# An antibody Fv against the potassium binding protein Kbp

One lysine, projecting from a helix of the bacterial potassium binding protein Kbp, faced a cluster of antibody aspartates in the starting model. Around it lay a mixed surface of charged, polar and nonpolar side chains.

Target sequence: MSNEEGIAGGAGMEGAAGGAGKTERTYVVQSGDTLSKIAKQYYGDANKYMDIFNANKDKLSDPDKIQVGQELIIP

Starting Fv: VH: EVQLQQSGTVLARPGASVKMSCEASGYTFTHSYFHWLKKRPGQGLEWIGTIDSEDGDTSYNQRFKGKAKLTAVTSTSTAYMELSSLTNEDSAVYYCTRIDFGLEGGPEGTYWGQGTTLTVSS VL: DIQMTQTTSSLSASLGDRVTISCRASQDIRRYVTWYQQKPDGTVKLLIYYTSILASGVPSRFSGSGSGTDYSLTISNLEQEDVANYFCQQSFSYPYTFGGGTKLEIK

Modelled complex:
């Protein structure tokens, strides 16, 4: 078994002290995006769009639309 | 309505290769996956792999790596699967399916082809 | 690979009945379960995705539920057109895997 998926951007929160809560990963919607395309980008599988939808139900009250500039939580 | 038409029955010899097709007709959305599935009598469905219709990106079941090669031609809305080095174990019905993702990224529909029967005889 | 198990291979029921078909995953699949209907003529149709979301055009007498490893499809008010093979699929991780199916017949 080989692990060829290195940790990109591994220069993370080294040295962060105390009190740090979880910082949710977010993504600002770009022109031409859909939840399935964003899911493919972050998870490698467009079928994982439900993870994003469920994390943003209050913002996505109209299931037919996401809007450019909208900030989505990416769990 | 989207319909998937798969290519016809194939009779092949061991060691040969076969390429089968799956053509989508009707209105389609911008982002779709084509999946390929294998069905042998007495066995459940096996997922072979997936091709993203927009960029040609593929994912394979490890059991089919080297056996199956997936391609797609966007201009004709056609997905292809090539099976190589055929053996009797490759005799099966092969289905293509297509999942169209909507504006919110949810499936607008999932469509199944009628199946392509492959018989490999020695 | 994630094993998907449908322990009931065939089921007989009467018109108007309520039937439940079970599907168990070998690990938590976080509700990424799809249910399909395969009619006797071989055609296959999506019924439900993500455990409980009804596909477009599917009658509301179909429903799905579950979480973790245990999932089910329920058909209420059984009709003759519901004679079919029903199978589940997980889409949580590659390779996608399928249940063996449950054949439903009307007495």
């Amino acid at each position: 078994m080989s692990n060829e998926e290195g940790i990109a951007g591994g220069a993370g929160m080294e040295g962060a002290a105390g009190g740090a809560g979880k910082t949710e990963r977010t993504y600002v919607v770009q022109s031409g995006d859909t939840l399935s395309k964003i899911a493919k980008q972050y998870y490698g599988d467009a079928n994982k769009y439900m993870d994003i939808f469920n994390a943003n139900k209050d913002k996505l009250s109209d299931p037919d639309k996401i809007q450019v500039g909208q900030e989505l939580i990416i769990p | 309505e989207v319909q998937l038409q798969q290519s016809g029955t194939v009779l092949a010899r061991p060691g040969a290769s076969v390429k089968m097709s799956c053509e989508a007709s009707g209105y389609t959305f911008t982002h779709s996956y084509f999946h390929w599935l294998k069905k042998r009598p007495g066995q459940g469905l096996e997922w072979i792999g997936t091709i993203d219709s927009e960029d040609g990106d593929t994912s394979y079941n490890q059991r089919f790596k080297g056996k199956a090669k997936l391609t797609a031609v966007t201009s004709t809305s056609t997905a292809y699967m090539e099976l190589s080095s055929l053996t009797n174990e490759d005799s099966a019905v092969y289905y293509c399916t297509r999942i169209d993702f909507g504006l919110e990224g949810g499936p607008e529909g999932t469509y199944w082809g009628q199946g392509t029967t492959l018989t490999v005889s020695s | 690979d994630i094993q998907m198990t449908q322990t009931t291979s065939s089921l007989s029921a009467s018109l108007g009945d309520r039937v439940t078909i079970s599907c168990r995953a070998s690990q938590d699949i976080r509700r990424y379960v799809t249910w399909y209907q395969q009619k006797p003529d071989g055609t296959v149709k999506l019924l439900i995705y993500y455990t409980s979301i009804l596909a477009s055009g599917v009658p509301s007498r179909f429903s799905g539920s579950g979480s973790g490893t245990d999932y089910s499809l329920t058909i209420s008010n059984l009709e003759q057109e519901d004679v079919a093979n029903y199978f589940c699929q997980q889409s949580f991780s590659y390779p996608y895997t399928f249940g063996g199916g449950t054949k439903l017949e009307i007495k």

Every structure described here was computed, and every gain, loss or neutral effect was likewise an estimate, not a measurement. Heavy and light chain residues carry the prefixes H: and L:, Kbp residues carry none, and numbering is sequential along each chain.

The lysine was Lys40, paired with H:Asp52, H:Asp55 and H:Asp57 of CDR-H2. CDR-H3 lay against Tyr49 and the loop around Asp64, while the light chain covered Lys48, Met50 and Asp51. Each variant was compared with its parent, the best design at that point.

## H:Glu54 to Asp and L:Tyr50 to Ser

Together, these mutations were predicted to weaken binding. H:Glu54 had formed a salt bridge with Lys37, and L:Tyr50 had rested on Met50 while hydrogen bonding to Asn54. Both replacements were shorter, but the variant yielded no reliable pose, so neither the new contacts nor the responsible mutation could be identified.

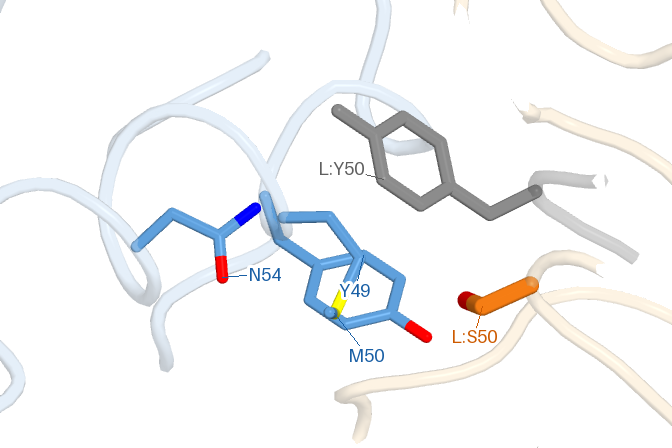
L:Tyr50 to Ser beside Tyr49, Met50 and Asn54, with the old side chain gray, the new one orange and the target's residues blue. In every panel, a dashed line is a polar contact in that particular model; some don't hold up in repeat predictions, and the text doesn't count them.

## H:Gly106 to Trp

Following H:Gly106 to Trp, computed binding was essentially unaltered. The glycine had only grazed Tyr49, whereas the indole lay against Tyr49, Met50 and Pro63. The added contact brought no evident benefit, and the parent was retained.

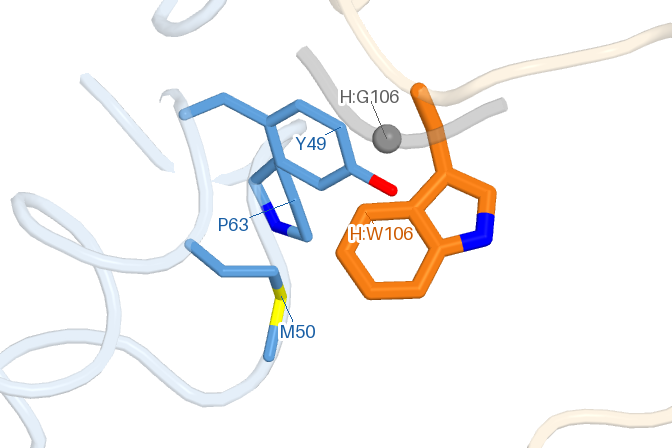
H:Gly106 to Trp with Tyr49, Met50 and Pro63.

## H:Gly102 to Leu and H:Gly109 to His

With both mutations installed, the Fv was predicted to be a better binder, and it became the parent. H:Gly102 had scarcely reached Thr34; the leucine nestled against Tyr49, Pro63 and Asp64. Position 109 made no lasting contact before or after. Packing of H:Asp52 on Lys40 and H:Pro107 on Tyr49 was lost. Nonpolar burial by the leucine was a plausible cause of the gain, although the mutations were not tested separately.

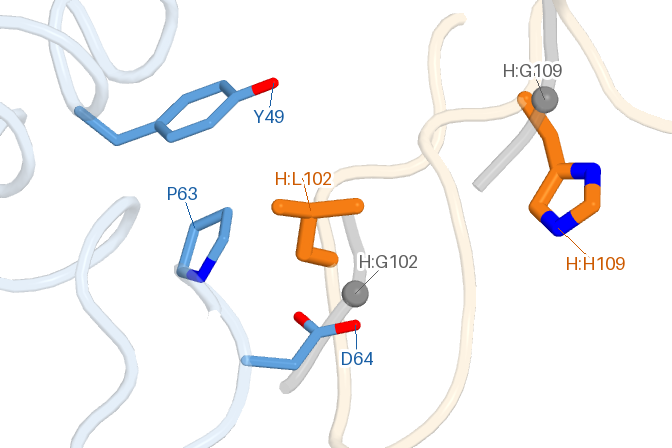
H:Gly102 to Leu and H:Gly109 to His, with Tyr49, Pro63 and Asp64.

## H:Tyr33 to Trp

Given H:Tyr33 to Trp, the variant was expected to fall short of the parent. This CDR-H1 tyrosine had lain against Ala46 and hydrogen bonded to its backbone. Tryptophan kept the packing and reached Lys40 but lost the hydrogen bond, which the larger ring apparently could not make up for.

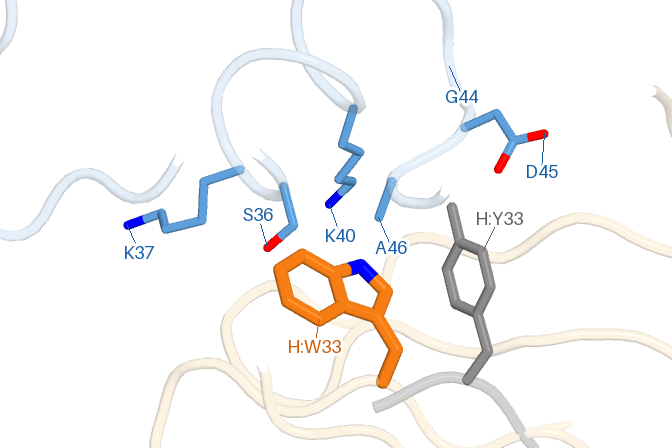
H:Tyr33 to Trp among Ser36, Lys37, Lys40, Asp45 and Ala46.

## H:Tyr33 to Phe

H:Tyr33 to Phe was likely a setback. Phenylalanine also contacted Lys40 and Ala46 without the hydrogen bond. The pose shifted: H:Phe101 exchanged Ala46 for Tyr49, and H:His31 left Lys37. As both aromatic replacements lacked the hydroxyl, that group probably helped to position the Fv.

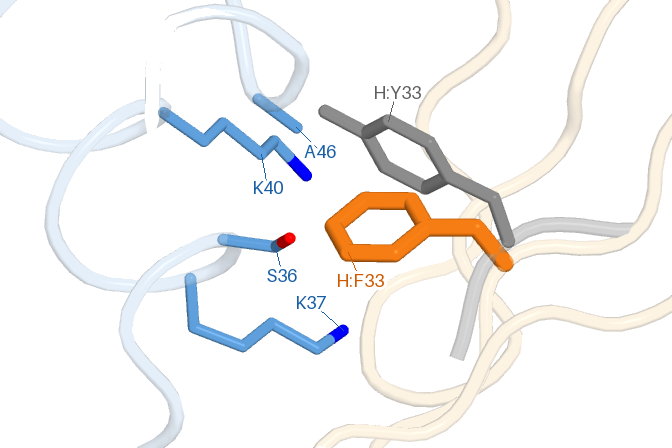
H:Tyr33 to Phe near Lys40 and Ala46, with the old binder superposed on the new pose.

## H:Pro107 to Gly

The H:Pro107 to Gly variant was predicted to bind more tightly than the parent and replaced it. The proline no longer had a stable contact, whereas the glycine backbone hydrogen bonded to Asp64, and H:Phe101 regained Tyr49. Removing proline frees a backbone NH and relaxes the chain, either of which may have helped CDR-H3 settle.

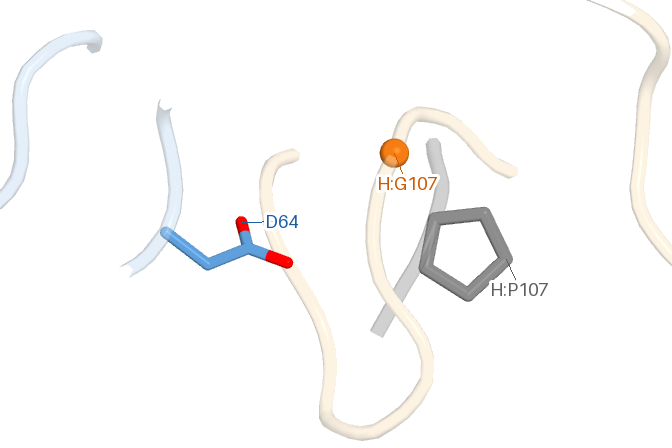
H:Pro107 to Gly beside Asp64.

## H:Ile99 to Gln

H:Ile99 to Gln was predicted to strengthen binding greatly and was carried forward. At the base of CDR-H3, isoleucine had made no persistent contact; glutamine hydrogen bonded to Asn47. H:Tyr33 gained a hydrogen bond to Asp45 and recovered the one to the Ala46 backbone, and H:Glu54 packed against Lys37, although the H:Gly106 backbone released Asp64. An amide can both donate and accept hydrogen bonds, and here it seemed to complete a polar network around the Asp45 to Asn47 loop.

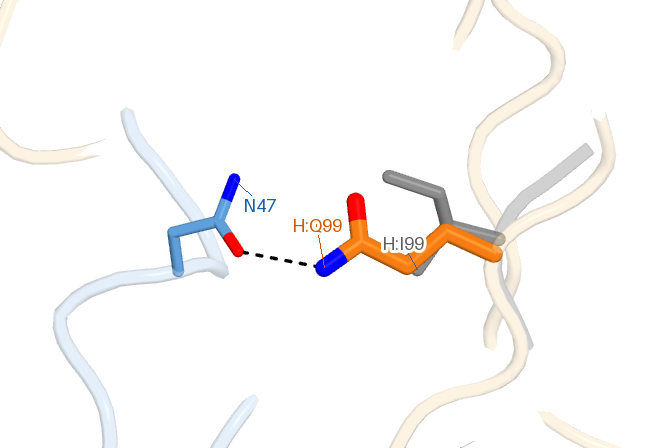
H:Ile99 to Gln beside Asn47.

## H:Glu54 to Leu

After H:Glu54 to Leu, modelled binding was much the same, and the parent stayed. Leucine preserved the packing against Lys37 but gave up the salt bridge. Contacts of H:Leu102 with Ser36 and L:Tyr94 with Asp45 also lapsed. Lysine's hydrocarbon stem can accept a nonpolar partner, so the charge pair appeared dispensable.

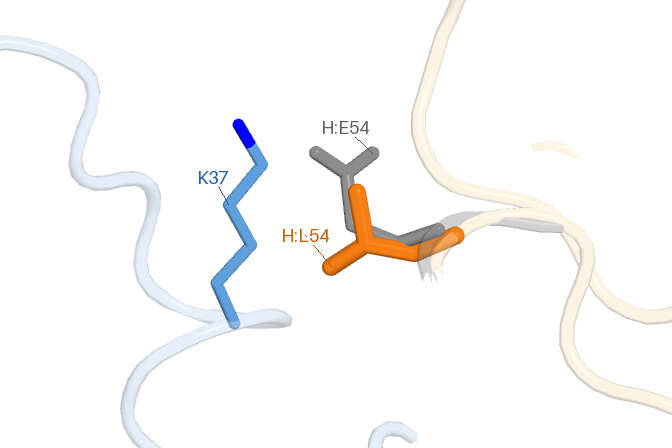
H:Glu54 to Leu beside Lys37.

## H:His31 to Asp and H:Phe101 to Tyr

With these mutations in place, the Fv was expected to be an inferior binder. H:His31 had hydrogen bonded to Ser36 and lain against Ser36 and Lys37; aspartate offered only a salt bridge to Lys37. H:Phe101 had touched Ser36, Ala46, Asn47 and Tyr49, but tyrosine kept just Ser36 and Ala46. H:Tyr33 also lost Asp45. The new charge pair evidently did not repay these losses, which could not be assigned to either mutation.

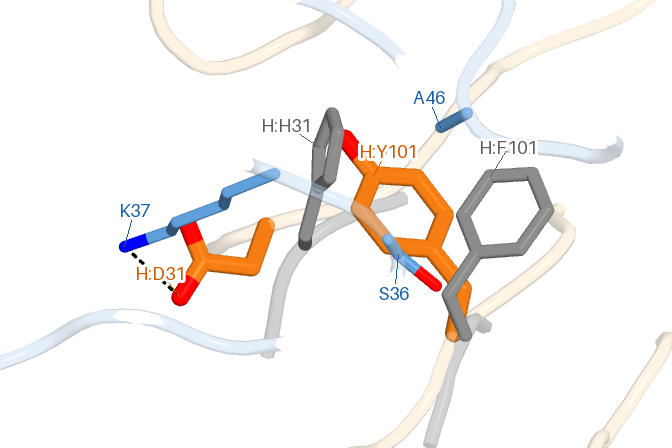
H:Phe101 to Tyr and H:His31 to Asp near Ser36, Lys37 and Ala46, with the old binder superposed on the new pose.

## L:Tyr50 to Phe

Given L:Tyr50 to Phe, the variant was expected to match the parent, and it was not adopted. The CDR-L2 ring still rested on Met50, while the hydrogen bond to Asn54 disappeared and H:Leu102 drew away from Thr34 and Ser36. This hydroxyl seemed to contribute little.

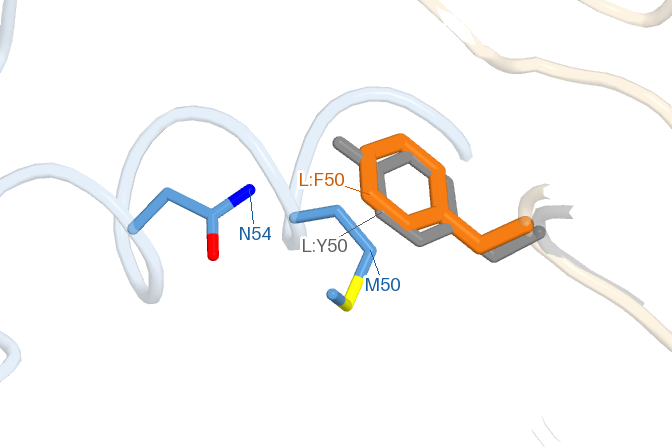
L:Tyr50 to Phe with Met50 and Asn54.

## H:Leu103 to Tyr

H:Leu103 to Tyr likely made no real difference, and the parent was kept. Either side chain merely brushed Asp64, and H:Leu102 lost its contact with Thr34. The position probably lay too far out for its chemistry to matter.

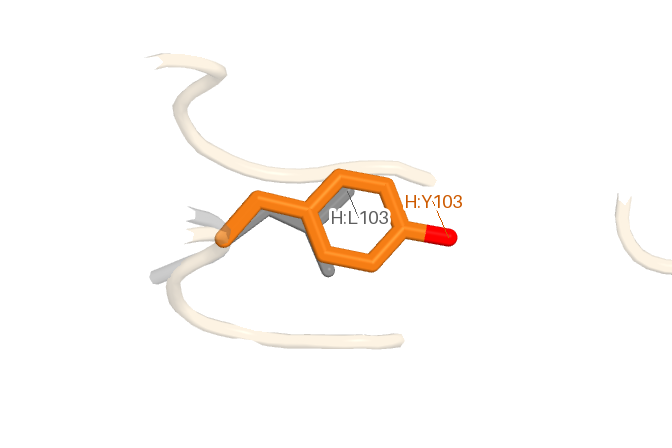
H:Leu103 to Tyr, with no target residue near enough to be drawn.

## H:Glu108 to Tyr and L:Tyr32 to Met

This variant was predicted to bind far less tightly than the parent. H:Glu108 had hydrogen bonded to Tyr49, against which the new tyrosine simply packed. In CDR-L1, L:Tyr32 had covered Lys48, Met50 and Asp51, hydrogen bonding to both the side chain and backbone of Asp51; methionine only skimmed Asn47, Lys48 and Asp51. H:Leu102 also lost Thr34, Leu35 and Ser36. Removal of L:Tyr32 looked the likelier cause, but neither mutation was isolated.

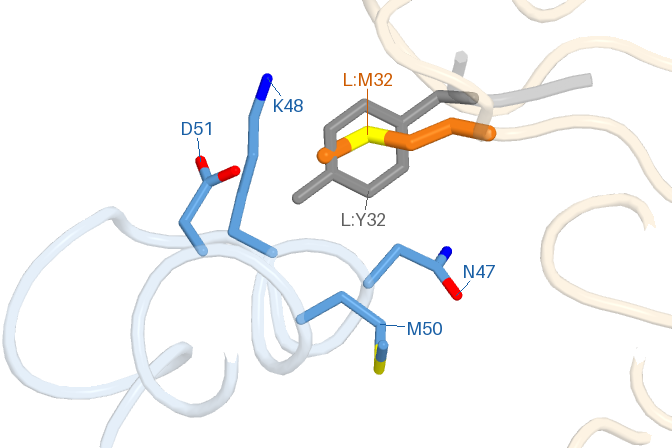
L:Tyr32 to Met with Asn47, Lys48, Met50 and Asp51.

## L:Tyr49 to Phe

L:Tyr49 to Phe was predicted to leave binding about unchanged and was set aside. This framework position made only glancing contact with the target's Tyr49 in either form, so its hydroxyl presumably had little to do.

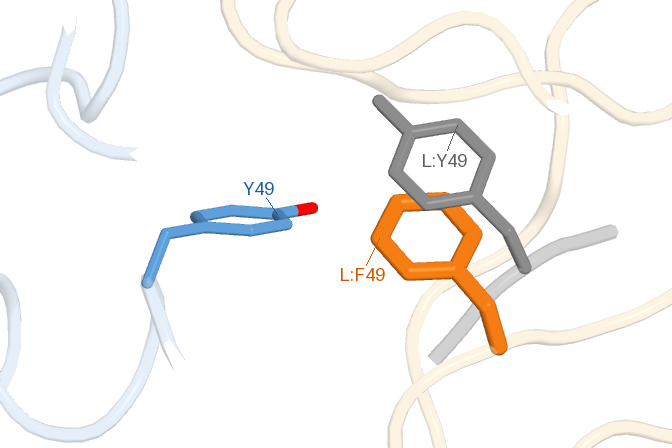
L:Tyr49 to Phe near the target's Tyr49.

## H:Leu102 to Asn

Following H:Leu102 to Asn, computed binding fell sharply. Leucine had sat among Thr34, Leu35, Ser36, Tyr49 and Pro63; asparagine retained only Thr34. The pose moved, H:His31 lost Ser36 and H:Tyr33 lost Asp45. An amide, costly to strip of water, may have been unwelcome in this partly nonpolar patch.

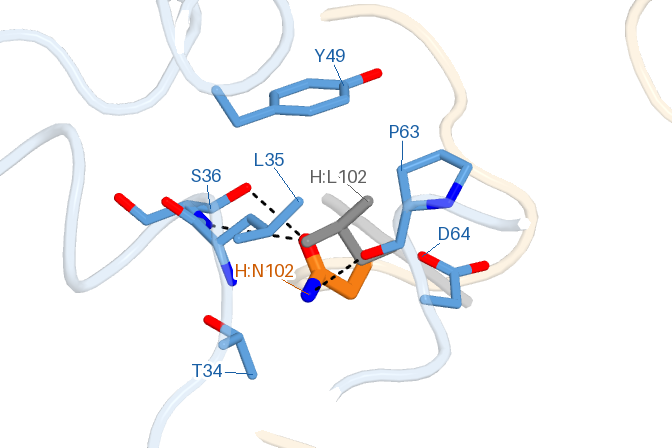
H:Leu102 to Asn among Thr34, Leu35, Ser36, Tyr49, Pro63 and Asp64.

## L:Ser91 to Asp

With L:Ser91 to Asp installed, the Fv was predicted to be an equivalent binder, so the parent stood. Both side chains lay against Asn47 from CDR-L3. The carboxylate found no salt bridge, which may explain why it added nothing.

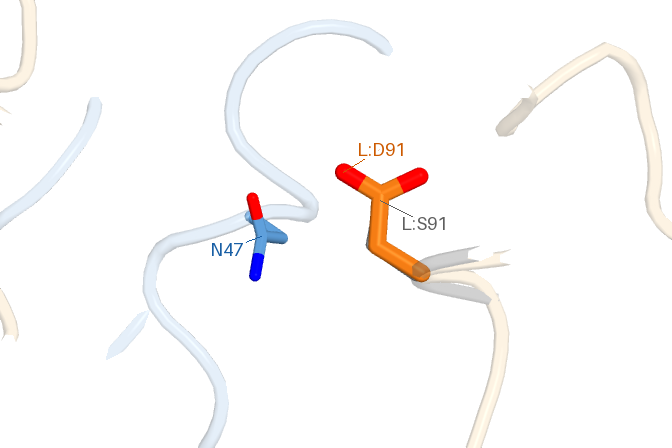
L:Ser91 to Asp beside Asn47.

## H:His31 to Lys and H:Phe101 to Leu

Given these mutations, binding was expected to fall below the parent's. Lysine lost the histidine's contacts with Ser36 and Lys37 and brought a positive charge close to Lys40. Leucine kept Ser36 and Ala46 but missed Asn47 and Tyr49. H:Glu54 parted from Lys37, and H:Tyr33 from Asp45. Repulsion and reduced packing could each have contributed.

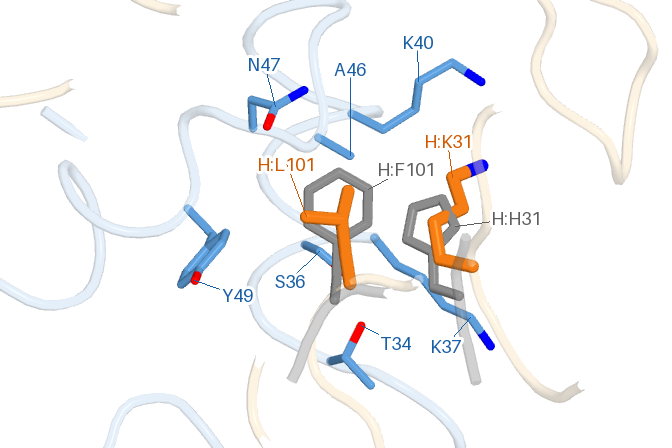
H:Phe101 to Leu and H:His31 to Lys, with Ser36, Lys37, Lys40, Ala46, Asn47 and Tyr49.

## H:Leu102 to Ala and H:Gly107 to Ser

This pair was likely neutral for binding and was not kept. Alanine gave up all of the leucine's contacts, and serine lost the glycine's slight touch on Asp64, while the H:Gly106 backbone regained its hydrogen bond there. The contacts did not readily explain this tolerance. Unless the serine compensated, asparagine's penalty at position 102 probably reflected its polarity more than the missing leucine.

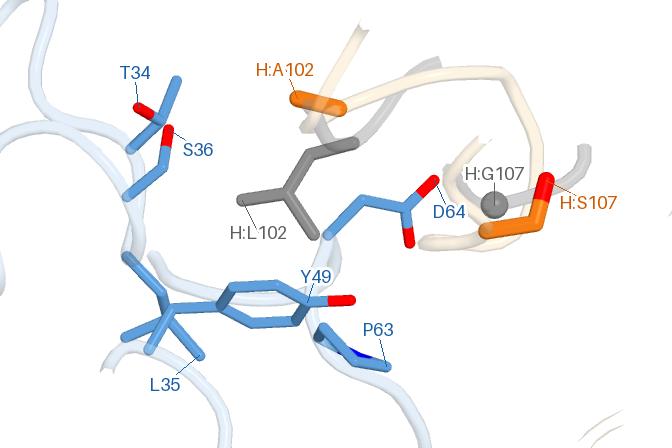
H:Leu102 to Ala and H:Gly107 to Ser, with Thr34, Leu35, Ser36, Tyr49, Pro63 and Asp64.

## H:Asp52 to Tyr and L:Tyr49 to Leu

This variant was predicted to bind less tightly than the parent. Tyrosine packed against Lys40 in place of the aspartate's salt bridge, while L:Leu49 remained as marginal to the target's Tyr49 as its predecessor. L:Ser91 gained hydrogen bonds to Asn47, but H:Glu54 lost Lys37 and H:Tyr33 lost Asp45. Disruption of the acidic cluster was the more plausible cause, though the framework mutation could not be excluded.

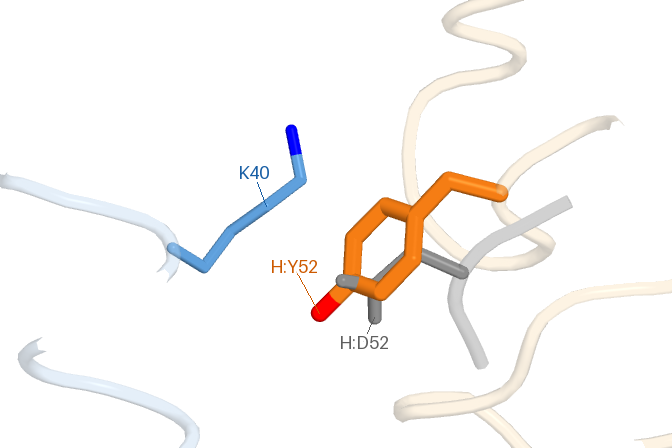
H:Asp52 to Tyr beside Lys40.

## What Kbp asks of a binder

The best design combined H:Ile99 to Gln, H:Gly102 to Leu, H:Pro107 to Gly and H:Gly109 to His, all in CDR-H3. It was predicted to bind far better than the starting Fv, with a confidently modelled interface.

Final Fv: VH: EVQLQQSGTVLARPGASVKMSCEASGYTFTHSYFHWLKKRPGQGLEWIGTIDSEDGDTSYNQRFKGKAKLTAVTSTSTAYMELSSLTNEDSAVYYCTRQDFLLEGGGEHTYWGQGTTLTVSS VL: DIQMTQTTSSLSASLGDRVTISCRASQDIRRYVTWYQQKPDGTVKLLIYYTSILASGVPSRFSGSGSGTDYSLTISNLEQEDVANYFCQQSFSYPYTFGGGTKLEIK

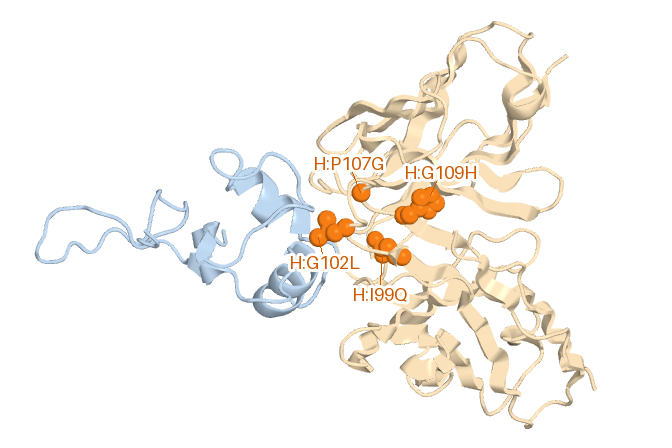
The final complex, with Kbp pale blue, the Fv pale orange and side chains that differ from the start shown as orange spheres.

The predictions favored polar partners for the Asp45 to Asn47 loop, above all an amide at H:Gln99 and the hydroxyl of H:Tyr33, alongside L:Tyr96. They favored a nonpolar residue at position 102 of the heavy chain and glycine over proline at its position 107. They also supported keeping the CDR-H2 aspartates around Lys40, H:His31 and H:Phe101 against Ser36, H:Glu108 at Tyr49 and L:Tyr32 at Asp51, although the evidence there came only from paired mutations or modelled contacts.

The charge of H:Glu54 and the hydroxyl of L:Tyr50 appeared optional, and extra bulk at H:Gly106 or H:Leu103 earned nothing. The predictions argued against removing the H:Tyr33 hydroxyl, placing a polar amide where H:Leu102 sat and, more tentatively, bringing positive charge near Lys40.